Substitutions in an antibody Fv designed against an Aspergillus GRF-like zinc ribbon domain-containing protein

Target sequence: MDPTSPHWAIRKAPRCLTCGSETRHRRTSRNNPNGNAGRPLYECTNSKCLKFSCFGDMRGVLMENPACNCSSLLHSRLQIAGRDRQYPRALHYTCAVGRCSYFSYLTNERDEKIIYTDPILAPAEMARRGL

Starting Fv: VH: QVQLVQSGAEVKKPGASVKVSCKASGYTFTNSVISWVRQAPGQGLEWMGVIKVGGKTYYAQKLQGRVTMTTDTSTSTAYMELRSLRSDDTAVYYCARQFFVGLDVWGQGTTVTVSS VL: DIQMTQSPSSLSASVGDRVTITCRASEDIDNTLSWYQQKPGKAPKLLIYAVDILHTGVPSRFSGSGSGTDFTLTISSLQPEDFATYYCQQFYDLSTFGQGTKLEIK

Co-folded model of the target and the binder:
Amino acid sequence: MDPTSPHWAIRKAPRCLTCGSETRHRRTSRNNPNGNAGRPLYECTNSKCLKFSCFGDMRGVLMENPACNCSSLLHSRLQIAGRDRQYPRALHYTCAVGRCSYFSYLTNERDEKIIYTDPILAPAEMARRGL
Amino acid sequence: QVQLVQSGAEVKKPGASVKVSCKASGYTFTNSVISWVRQAPGQGLEWMGVIKVGGKTYYAQKLQGRVTMTTDTSTSTAYMELRSLRSDDTAVYYCARQFFVGLDVWGQGTTVTVSS
Amino acid sequence: DIQMTQSPSSLSASVGDRVTITCRASEDIDNTLSWYQQKPGKAPKLLIYAVDILHTGVPSRFSGSGSGTDFTLTISSLQPEDFATYYCQQFYDLSTFGQGTKLEIK
Repeated sequence: MDPTSPHWAIRKAPRCLTCGSETRHRRTSRNNPNGNAGRPLYECTNSKCLKFSCFGDMRGVLMENPACNCSSLLHSRLQIAGRDRQYPRALHYTCAVGRCSYFSYLTNERDEKIIYTDPILAPAEMARRGL
Repeated sequence: QVQLVQSGAEVKKPGASVKVSCKASGYTFTNSVISWVRQAPGQGLEWMGVIKVGGKTYYAQKLQGRVTMTTDTSTSTAYMELRSLRSDDTAVYYCARQFFVGLDVWGQGTTVTVSS
Repeated sequence: DIQMTQSPSSLSASVGDRVTITCRASEDIDNTLSWYQQKPGKAPKLLIYAVDILHTGVPSRFSGSGSGTDFTLTISSLQPEDFATYYCQQFYDLSTFGQGTKLEIK
């Protein structure tokens, strides 16, 4: 096992929720600036889509997370939204296995979105923080 | 300590209904996922269904139409009701807390006997 | 429905033996597999989830492996307290248990 690489946990590629095409496993760039360097993921293979589907590891899958809408009610994954999302760096829950469209922002008691404002750390440190 | 404590044994006649309670303590019930599993005498485990507190349920196909699972957040309690009981519903009924792909905490079991 | 078939249905072994129990799914269930131990008159106890992750407090002689449709629970050196019935469970679509494997003292 390579100690510098995240462990693969989700091994069956889901179908792309946007276009229905197959997804393929990939890894994020080692230069990824969002704490996801080398992280396994699934991405749509349709050249006109290419959407991110889900990460392939267990980072961010925690007991306190709400369950997604899959028929087994699996606990969702906590993630930091990327710069291309409506609310950059917002914390949100998503289906950990990429099989349903469950999505929910993490909010404070005033229903305000929680934004990740701390430094982005190395993947192992981000994982320890539950991200 | 996380605990699930179930209601006591029940004896029922065919055609009746039974409602088993499962009270959770020692953790935050709000986002809990509870599975129900039964075991007939001398037999294996049979999954009955799963409920997300305050939300969705999914039932085993074989039981669809006869089972209802509910929760009460004010008492941190999950319920399973099985209707139109038959003698082959005689079993020990368990509730269990689900984390991702595992049932990590189990209730003590509730024996339900269905006999004429 | 996804069927889970365990093998063998029962086996006899001696303390100190290496024991393997297999579970086969009727379709690819990814990593959505857990293993349980149950002793007579007791609720089941989670051993392993997500194929190979040991539940807290479970002895390291238990291990899991496999992928897709074929999964294995291994006990590296059988202890007296390990004589029990073992179940696998899938969580890919709804959920189902295997029929169980009874492990008895030889």

The site was formed by loops of the target. Ala9 to Lys12 and Arg99 faced the light chain (LC), the stretch from Met58 to Cys70 faced the heavy chain (HC), and Ser71 to His75 met both. Below, antibody residues carry the prefix HC or LC, and unprefixed residues belong to the target. Numbering is sequential along each chain and follows no antibody scheme.

All structures and binding changes were computed, reflecting a model's assessment of each variant's interface, and none was measured. Each variant was built on, and compared with, the best design to that point, termed the baseline.

1. The first variant changed LC Tyr92 to Arg in CDR-L3. The tyrosine had hydrogen-bonded to Lys12, rested against Lys12 and Arg99, and bonded to Arg99 through its backbone. The modelled interface deteriorated, and the starting design remained the baseline. Arginine kept the Arg99 contacts but lost those with Lys12. It also placed a positive charge beside Arg99, so repulsion probably compounded the loss.

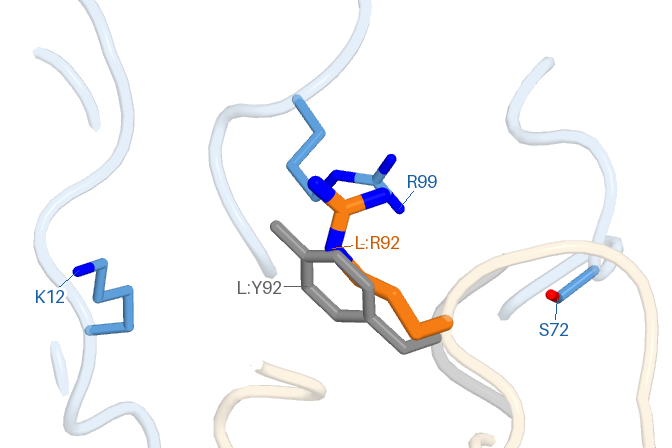
LC Tyr92 to Arg, with the old side chain in gray, the new one in orange and target residues Lys12, Ser72 and Arg99 in blue. In every panel, a dashed line is a polar contact in that particular model; only those that persist from model to model count as bonds in the text.

2. HC Lys56 to Thr was combined with HC Phe100 to Trp. The lysine, in CDR-H2, had only grazed Asn69 and Leu73, whereas the CDR-H3 phenylalanine lay against Met58, Val61, Leu74 and Val97, its backbone bonded to His75. Predicted affinity increased, and both substitutions were carried forward. Threonine stayed peripheral, while tryptophan kept the nonpolar contacts and reached Ala96, although the His75 bond was absent. Elsewhere, HC Lys52 gained a hydrogen bond to Asn69 and LC Asp52 lost its salt bridge with Arg11. Fuller coverage of the hydrophobic patch by the larger ring is a plausible explanation, but neither substitution was tested alone.

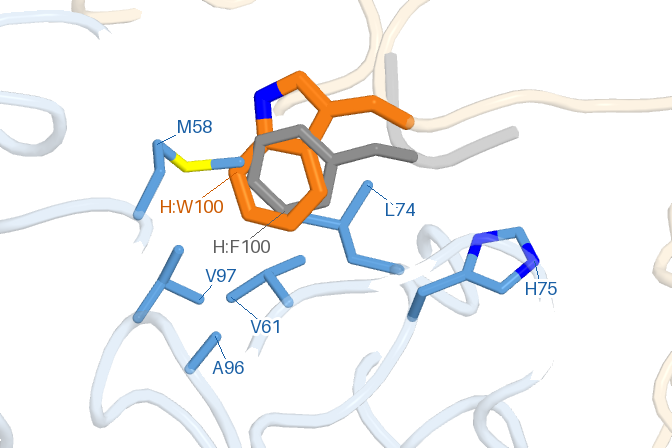
HC Phe100 to Trp, shown with target residues Met58, Val61, Leu74, His75, Ala96 and Val97.

3. The next substitution was HC Tyr58 to Arg in CDR-H2, where tyrosine had bonded to the Asn69 backbone and lain along Cys70, Ser71 and Leu73. This variant outperformed the baseline in silico and replaced it. Arginine preserved all of these contacts except that with Cys70, while HC Lys52 lost its bond to Asn69. A flexible, positively charged donor may suit the backbone carbonyl better than a phenol does, though the contacts alone did not explain the gain.

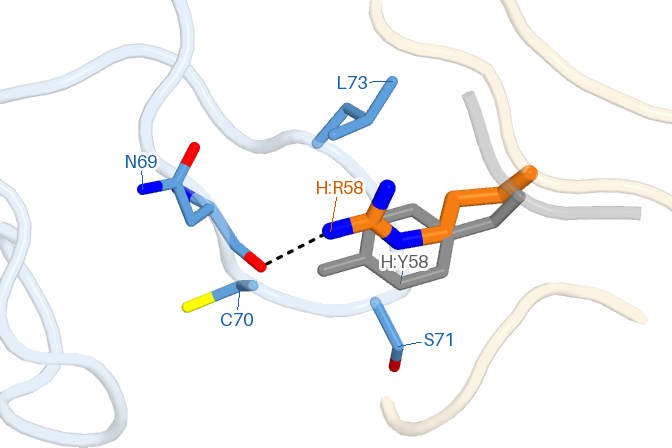
HC Tyr58 to Arg, shown with target residues Asn69, Cys70, Ser71 and Leu73.

4. HC Gln98 to Tyr and HC Asp104 to Met both altered CDR-H3. The glutamine had bonded to the Ser72 backbone and, through its own backbone, to His75; the aspartate was at the fringe of Met63. The pair was predicted to destabilize the complex severely and was discarded. Tyrosine packed against and bonded to Leu73 and His75, and methionine met Met63. However, the bond from HC position 98 to Ser72 disappeared, HC Arg58 left Ser71 and Leu73, and HC Trp100 left Ala96. The bulky ring may have disturbed its neighbours' fit, although the methionine could also have been responsible.

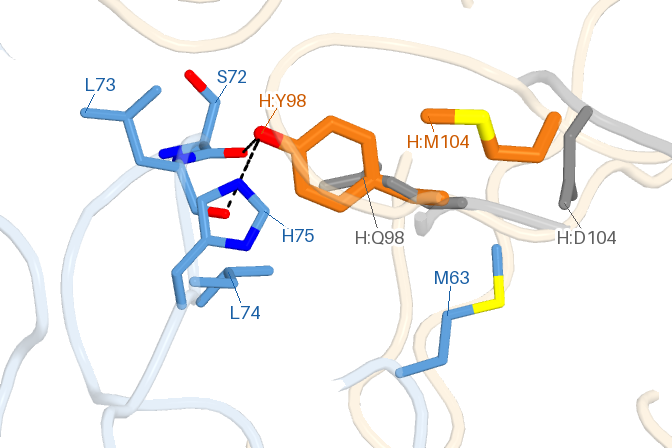
HC Gln98 to Tyr and HC Asp104 to Met, shown with target residues Met63, Ser72, Leu73, Leu74 and His75.

5. LC Asn31 to Phe, in CDR-L1, accompanied LC Asp52 to Tyr, in CDR-L2. In the baseline, the asparagine bonded to the Ala9 backbone, and the aspartate touched and hydrogen-bonded to His7. The calculation favored this variant, which became the baseline. Phenylalanine settled against Ala9, Ile10 and Val97, and tyrosine against Met1. In addition, the HC Trp100 backbone bonded to His75 and HC Val101 packed against Leu74. Covering nonpolar surface apparently outweighed the lost hydrogen bonds, though the contribution of each ring was not isolated.

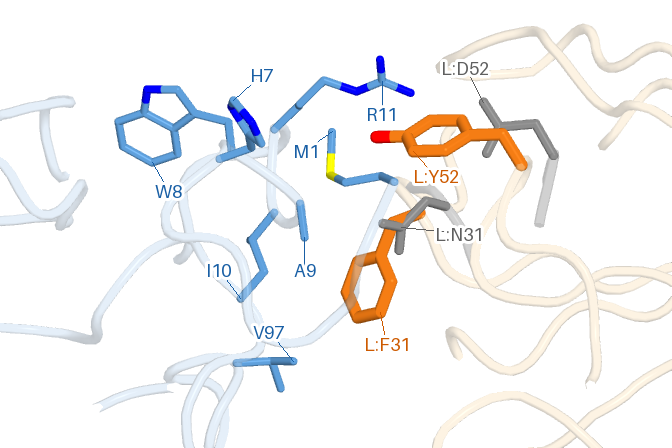
LC Asn31 to Phe and LC Asp52 to Tyr, shown with target residues Met1, His7 to Arg11, and Val97.

6. HC Trp100 to Val was paired with LC Tyr92 to Trp. The former residue had spanned the hydrophobic patch around Met58 and Leu74, and the latter had engaged Lys12 and Arg99. Predicted affinity decreased, so neither change was kept. Valine scarcely reached the patch, while the new tryptophan lay against Lys12 and Arg99 without the hydrogen bond to Lys12. The emptied patch seems the likelier cause, but both replacements of LC Tyr92 had now removed that bond, and this may also have mattered.

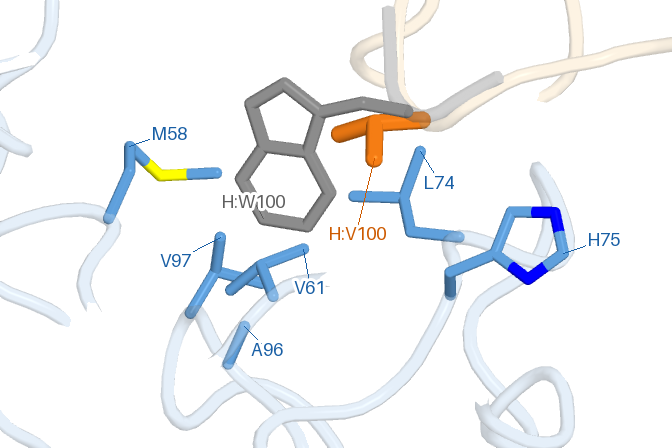
HC Trp100 to Val, shown with target residues Met58, Val61, Leu74, His75, Ala96 and Val97.

7. HC Val101 to Tyr and LC Ile53 to Gln replaced a CDR-H3 residue touching Leu74 and a CDR-L2 residue touching Met1 and Met58. The modelled interface was essentially unchanged, and the baseline stood. Tyrosine still met Leu74, whereas glutamine made no stable contact. The HC Trp100 bond to His75 and the LC Phe31 contact with Val97 were lost, perhaps offset by new bonds from HC Lys52 to Cys68 and Asn69.

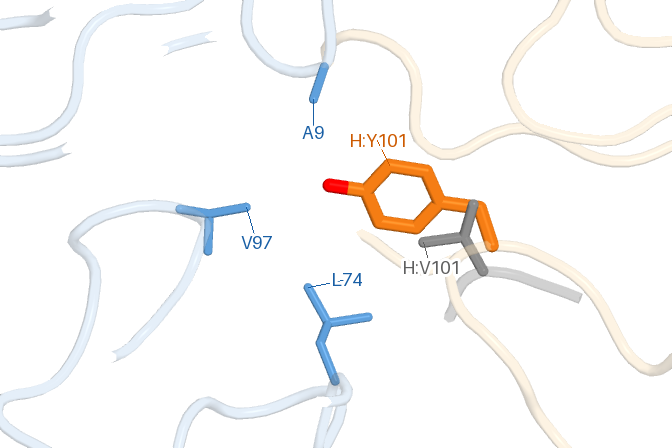
HC Val101 to Tyr, shown with target residues Ala9, Leu74 and Val97.

8. HC Lys52 to Phe was introduced with LC Leu94 to Ser. The CDR-H2 lysine had bonded to the Ala67 backbone and lain against Ala67 and Leu73. The CDR-L3 leucine had touched Ser71, with backbone bonds to Ser71 and Ser72. The variant underperformed in silico and was set aside. Phenylalanine kept the packing but could not donate the hydrogen bond, and serine retained only a backbone bond to Ser71. HC Gln98 also lost its bond to Ser72. Weaker polar anchoring of this loop was the probable cause, arising from either substitution or both.

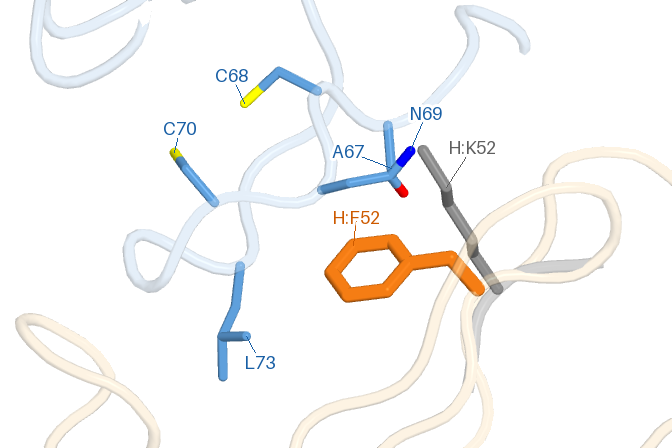
HC Lys52 to Phe, shown with target residues Ala67, Cys68, Asn69, Cys70 and Leu73.

9. HC Thr56 to Gln lengthened a side chain that had only brushed Leu73. Predicted affinity stayed about level, and threonine was retained. Glutamine packed against Leu73, but HC Lys52 ceased to do so and HC Val101 left Leu74. This edge position appeared to trade contacts with no net benefit.

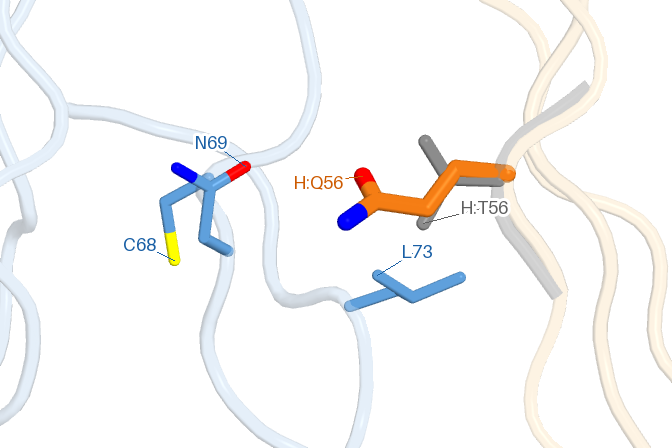
HC Thr56 to Gln, shown with target residues Cys68, Asn69 and Leu73.

10. HC Trp100 to Tyr and LC Leu94 to Ala revisited the residues facing the hydrophobic patch and Ser71 and Ser72, respectively. The calculation disfavored the combination, which was dropped. Tyrosine reached only Met58 and Val61, alanine made little contact with either serine, and HC Arg58 lost its hold on Asn69 and Leu73. Both positions seemed to suffer from smaller side chains, as in variants 6 and 8, although neither was shortened alone.

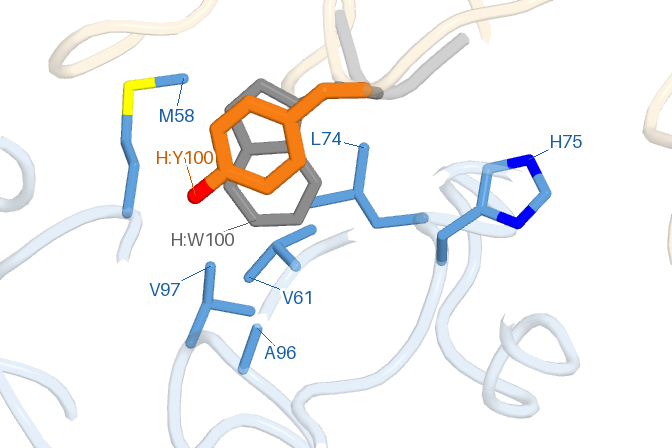
HC Trp100 to Tyr, shown with target residues Met58, Val61, Leu74, His75, Ala96 and Val97.

11. HC Phe99 to Ile was made together with LC Asp28 to Thr. The CDR-H3 ring had covered Leu62 and Met63, and the CDR-L1 aspartate had lain against Lys12 and bonded to it through its backbone. The modelled interface deteriorated sharply, and the baseline was kept. Isoleucine touched only Met63, threonine all but lost Lys12, and HC Val33 parted from His75. New CDR-L2 contacts with Trp8 did not compensate. The loss of either a broad nonpolar face or a negative charge near Lys12 could account for the result.

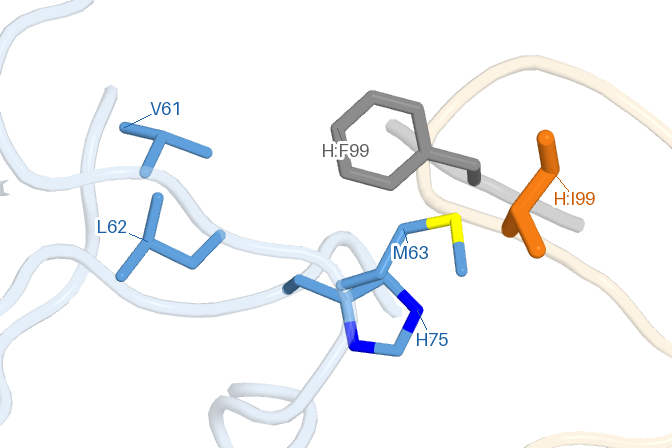
HC Phe99 to Ile, shown with target residues Val61, Leu62, Met63 and His75.

12. HC Val101 to Asp altered the residue resting on Leu74. This single substitution was predicted to destabilize the complex strongly and was not adopted. Aspartate made almost no contact with Leu74, and more distant interactions also lapsed, including the LC Asp28 bond to Lys12. A carboxylate is costly to remove from water, and a leucine side chain offers nothing in return, which probably explains the penalty.

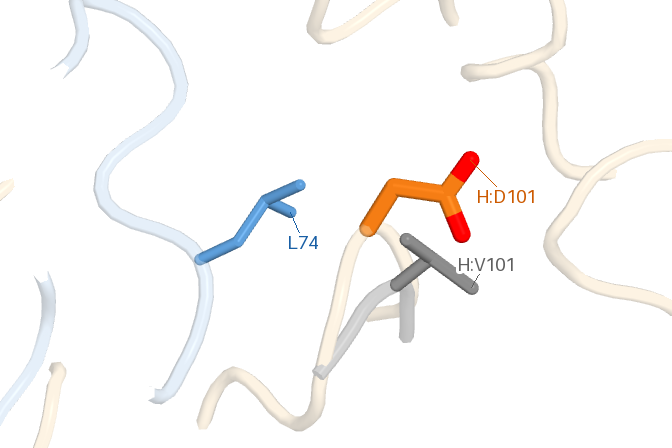
HC Val101 to Asp, shown with target residue Leu74.

13. LC Tyr52 to His and LC Ile53 to Asp replaced the CDR-L2 residues that touched Met1 and, for the isoleucine, Met58. The variant performed on a par with the baseline in silico and did not displace it. Histidine only skimmed His7, and aspartate had no lasting partner. The methionine contacts therefore seemed dispensable, suggesting that LC Phe31 had mattered more than LC Tyr52 in variant 5.

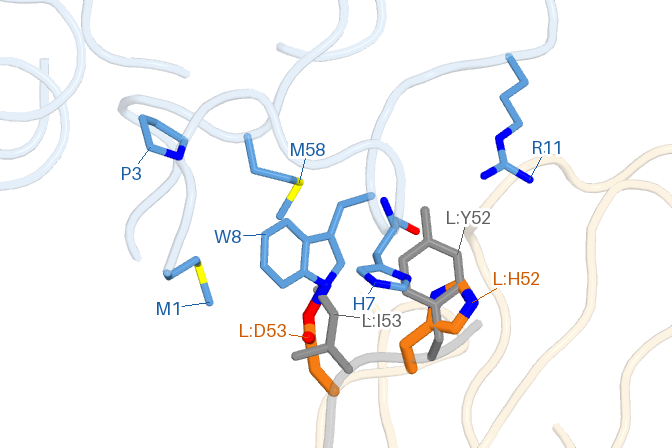
LC Tyr52 to His and LC Ile53 to Asp, shown with target residues Met1, Pro3, His7, Trp8, Arg11 and Met58.

14. HC Arg58 to Lys was combined with LC Ile53 to Tyr. The arginine had bonded to the Asn69 backbone and touched Ser71 and Leu73, while the isoleucine lay against Met1 and Met58. The calculation showed no clear preference, leaving the baseline in place. Lysine kept the Asn69 bond and the Leu73 contact, and tyrosine merely grazed Trp8. Either long, basic side chain appeared adequate at HC position 58.

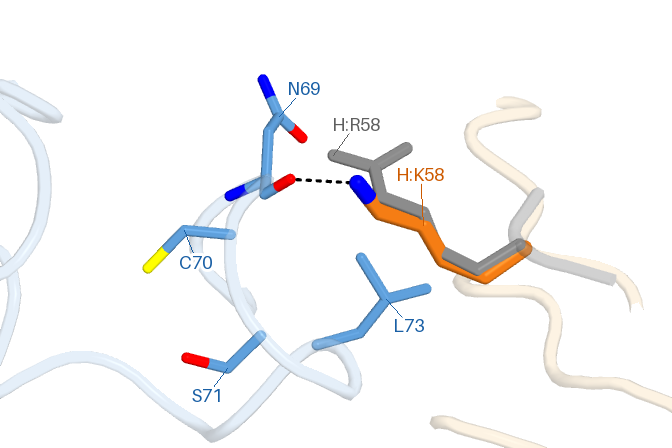
HC Arg58 to Lys, shown with target residues Asn69, Cys70, Ser71 and Leu73.

15. LC Tyr49 to Asn changed a framework residue with no persistent target contact, and LC Tyr52 to Phe changed one resting on Met1. Predicted affinity hardly moved, and neither was carried forward. Asparagine likewise made no stable contact, and phenylalanine only approached Arg11. This again suggested that the region around CDR-L2 bore little of the interface.

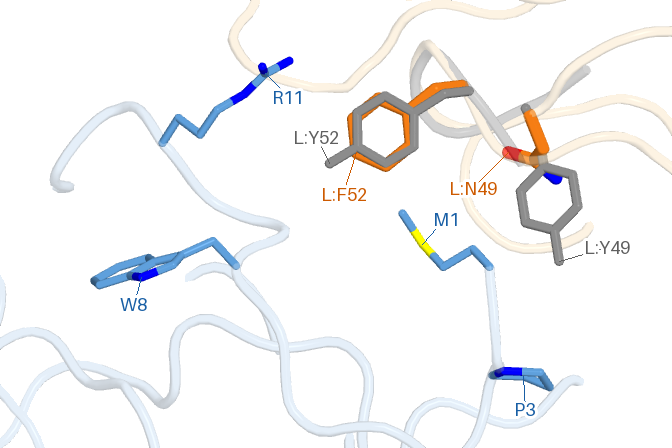
LC Tyr52 to Phe and LC Tyr49 to Asn, shown with target residues Met1, Pro3, Trp8 and Arg11.

16. HC Val101 to Phe enlarged the side chain packed against Leu74. The variant was disfavored by the calculation, and valine was kept. Phenylalanine maintained that contact, but the HC Trp100 bond to His75 and the LC Phe31 contact with Val97 were lost. Crowding is possible, yet the same losses accompanied tyrosine in variant 7 with no net predicted cost, so the contacts did not fully explain the difference.

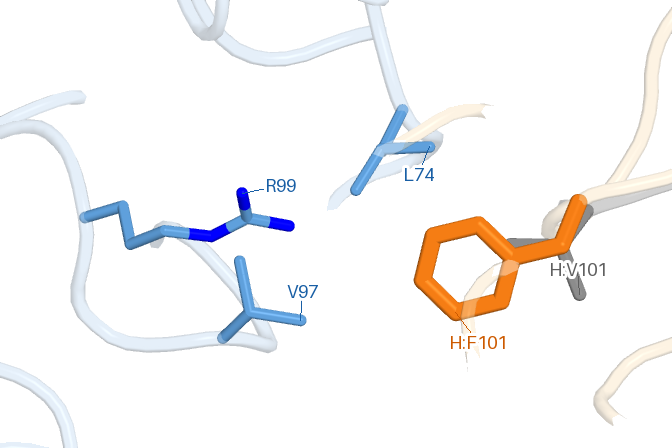
HC Val101 to Phe, shown with target residues Leu74, Val97 and Arg99.

The best design overall was variant 5, carrying HC Lys56 to Thr, HC Tyr58 to Arg, HC Phe100 to Trp, LC Asn31 to Phe and LC Asp52 to Tyr. It far outperformed the starting design in silico, and its interface was predicted with confidence.

Final Fv: VH: QVQLVQSGAEVKKPGASVKVSCKASGYTFTNSVISWVRQAPGQGLEWMGVIKVGGTTRYAQKLQGRVTMTTDTSTSTAYMELRSLRSDDTAVYYCARQFWVGLDVWGQGTTVTVSS VL: DIQMTQSPSSLSASVGDRVTITCRASEDIDFTLSWYQQKPGKAPKLLIYAVYILHTGVPSRFSGSGSGTDFTLTISSLQPEDFATYYCQQFYDLSTFGQGTKLEIK

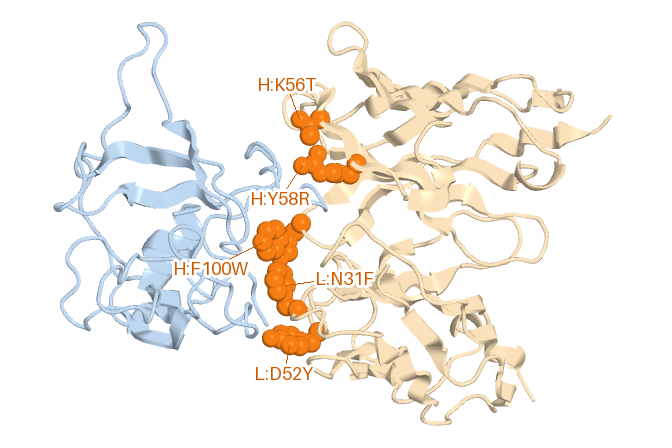
The whole final complex, with the target in pale blue, the binder in pale orange and the side chains that differ from the start as orange spheres.

Taken together, the predictions favored aromatic cover of the target's nonpolar surfaces: tryptophan at HC 100 over Met58, Val61, Leu74, Ala96 and Val97, phenylalanine at HC 99 over Leu62 and Met63, and phenylalanine at LC 31 over Ala9, Ile10 and Val97. Valine suited HC 101, beside Leu74. Along the Ala67 to Ser72 backbone, they favored hydrogen-bond donors, namely HC Lys52, HC Gln98 and arginine or lysine at HC 58, with LC Leu94 against Ser71. Near Lys12 and Arg99, they favored retaining LC Tyr92 and LC Asp28. Several of these preferences rested on paired substitutions and remain tentative. HC 56 and LC 49, 52 and 53 appeared permissive. The changes to avoid, according to the calculations, were a positive charge beside Arg99, a carboxylate or phenylalanine at HC 101 and, less certainly, smaller side chains at HC 99, HC 100 and LC 94 or rings in place of the donors at HC 52 and HC 98.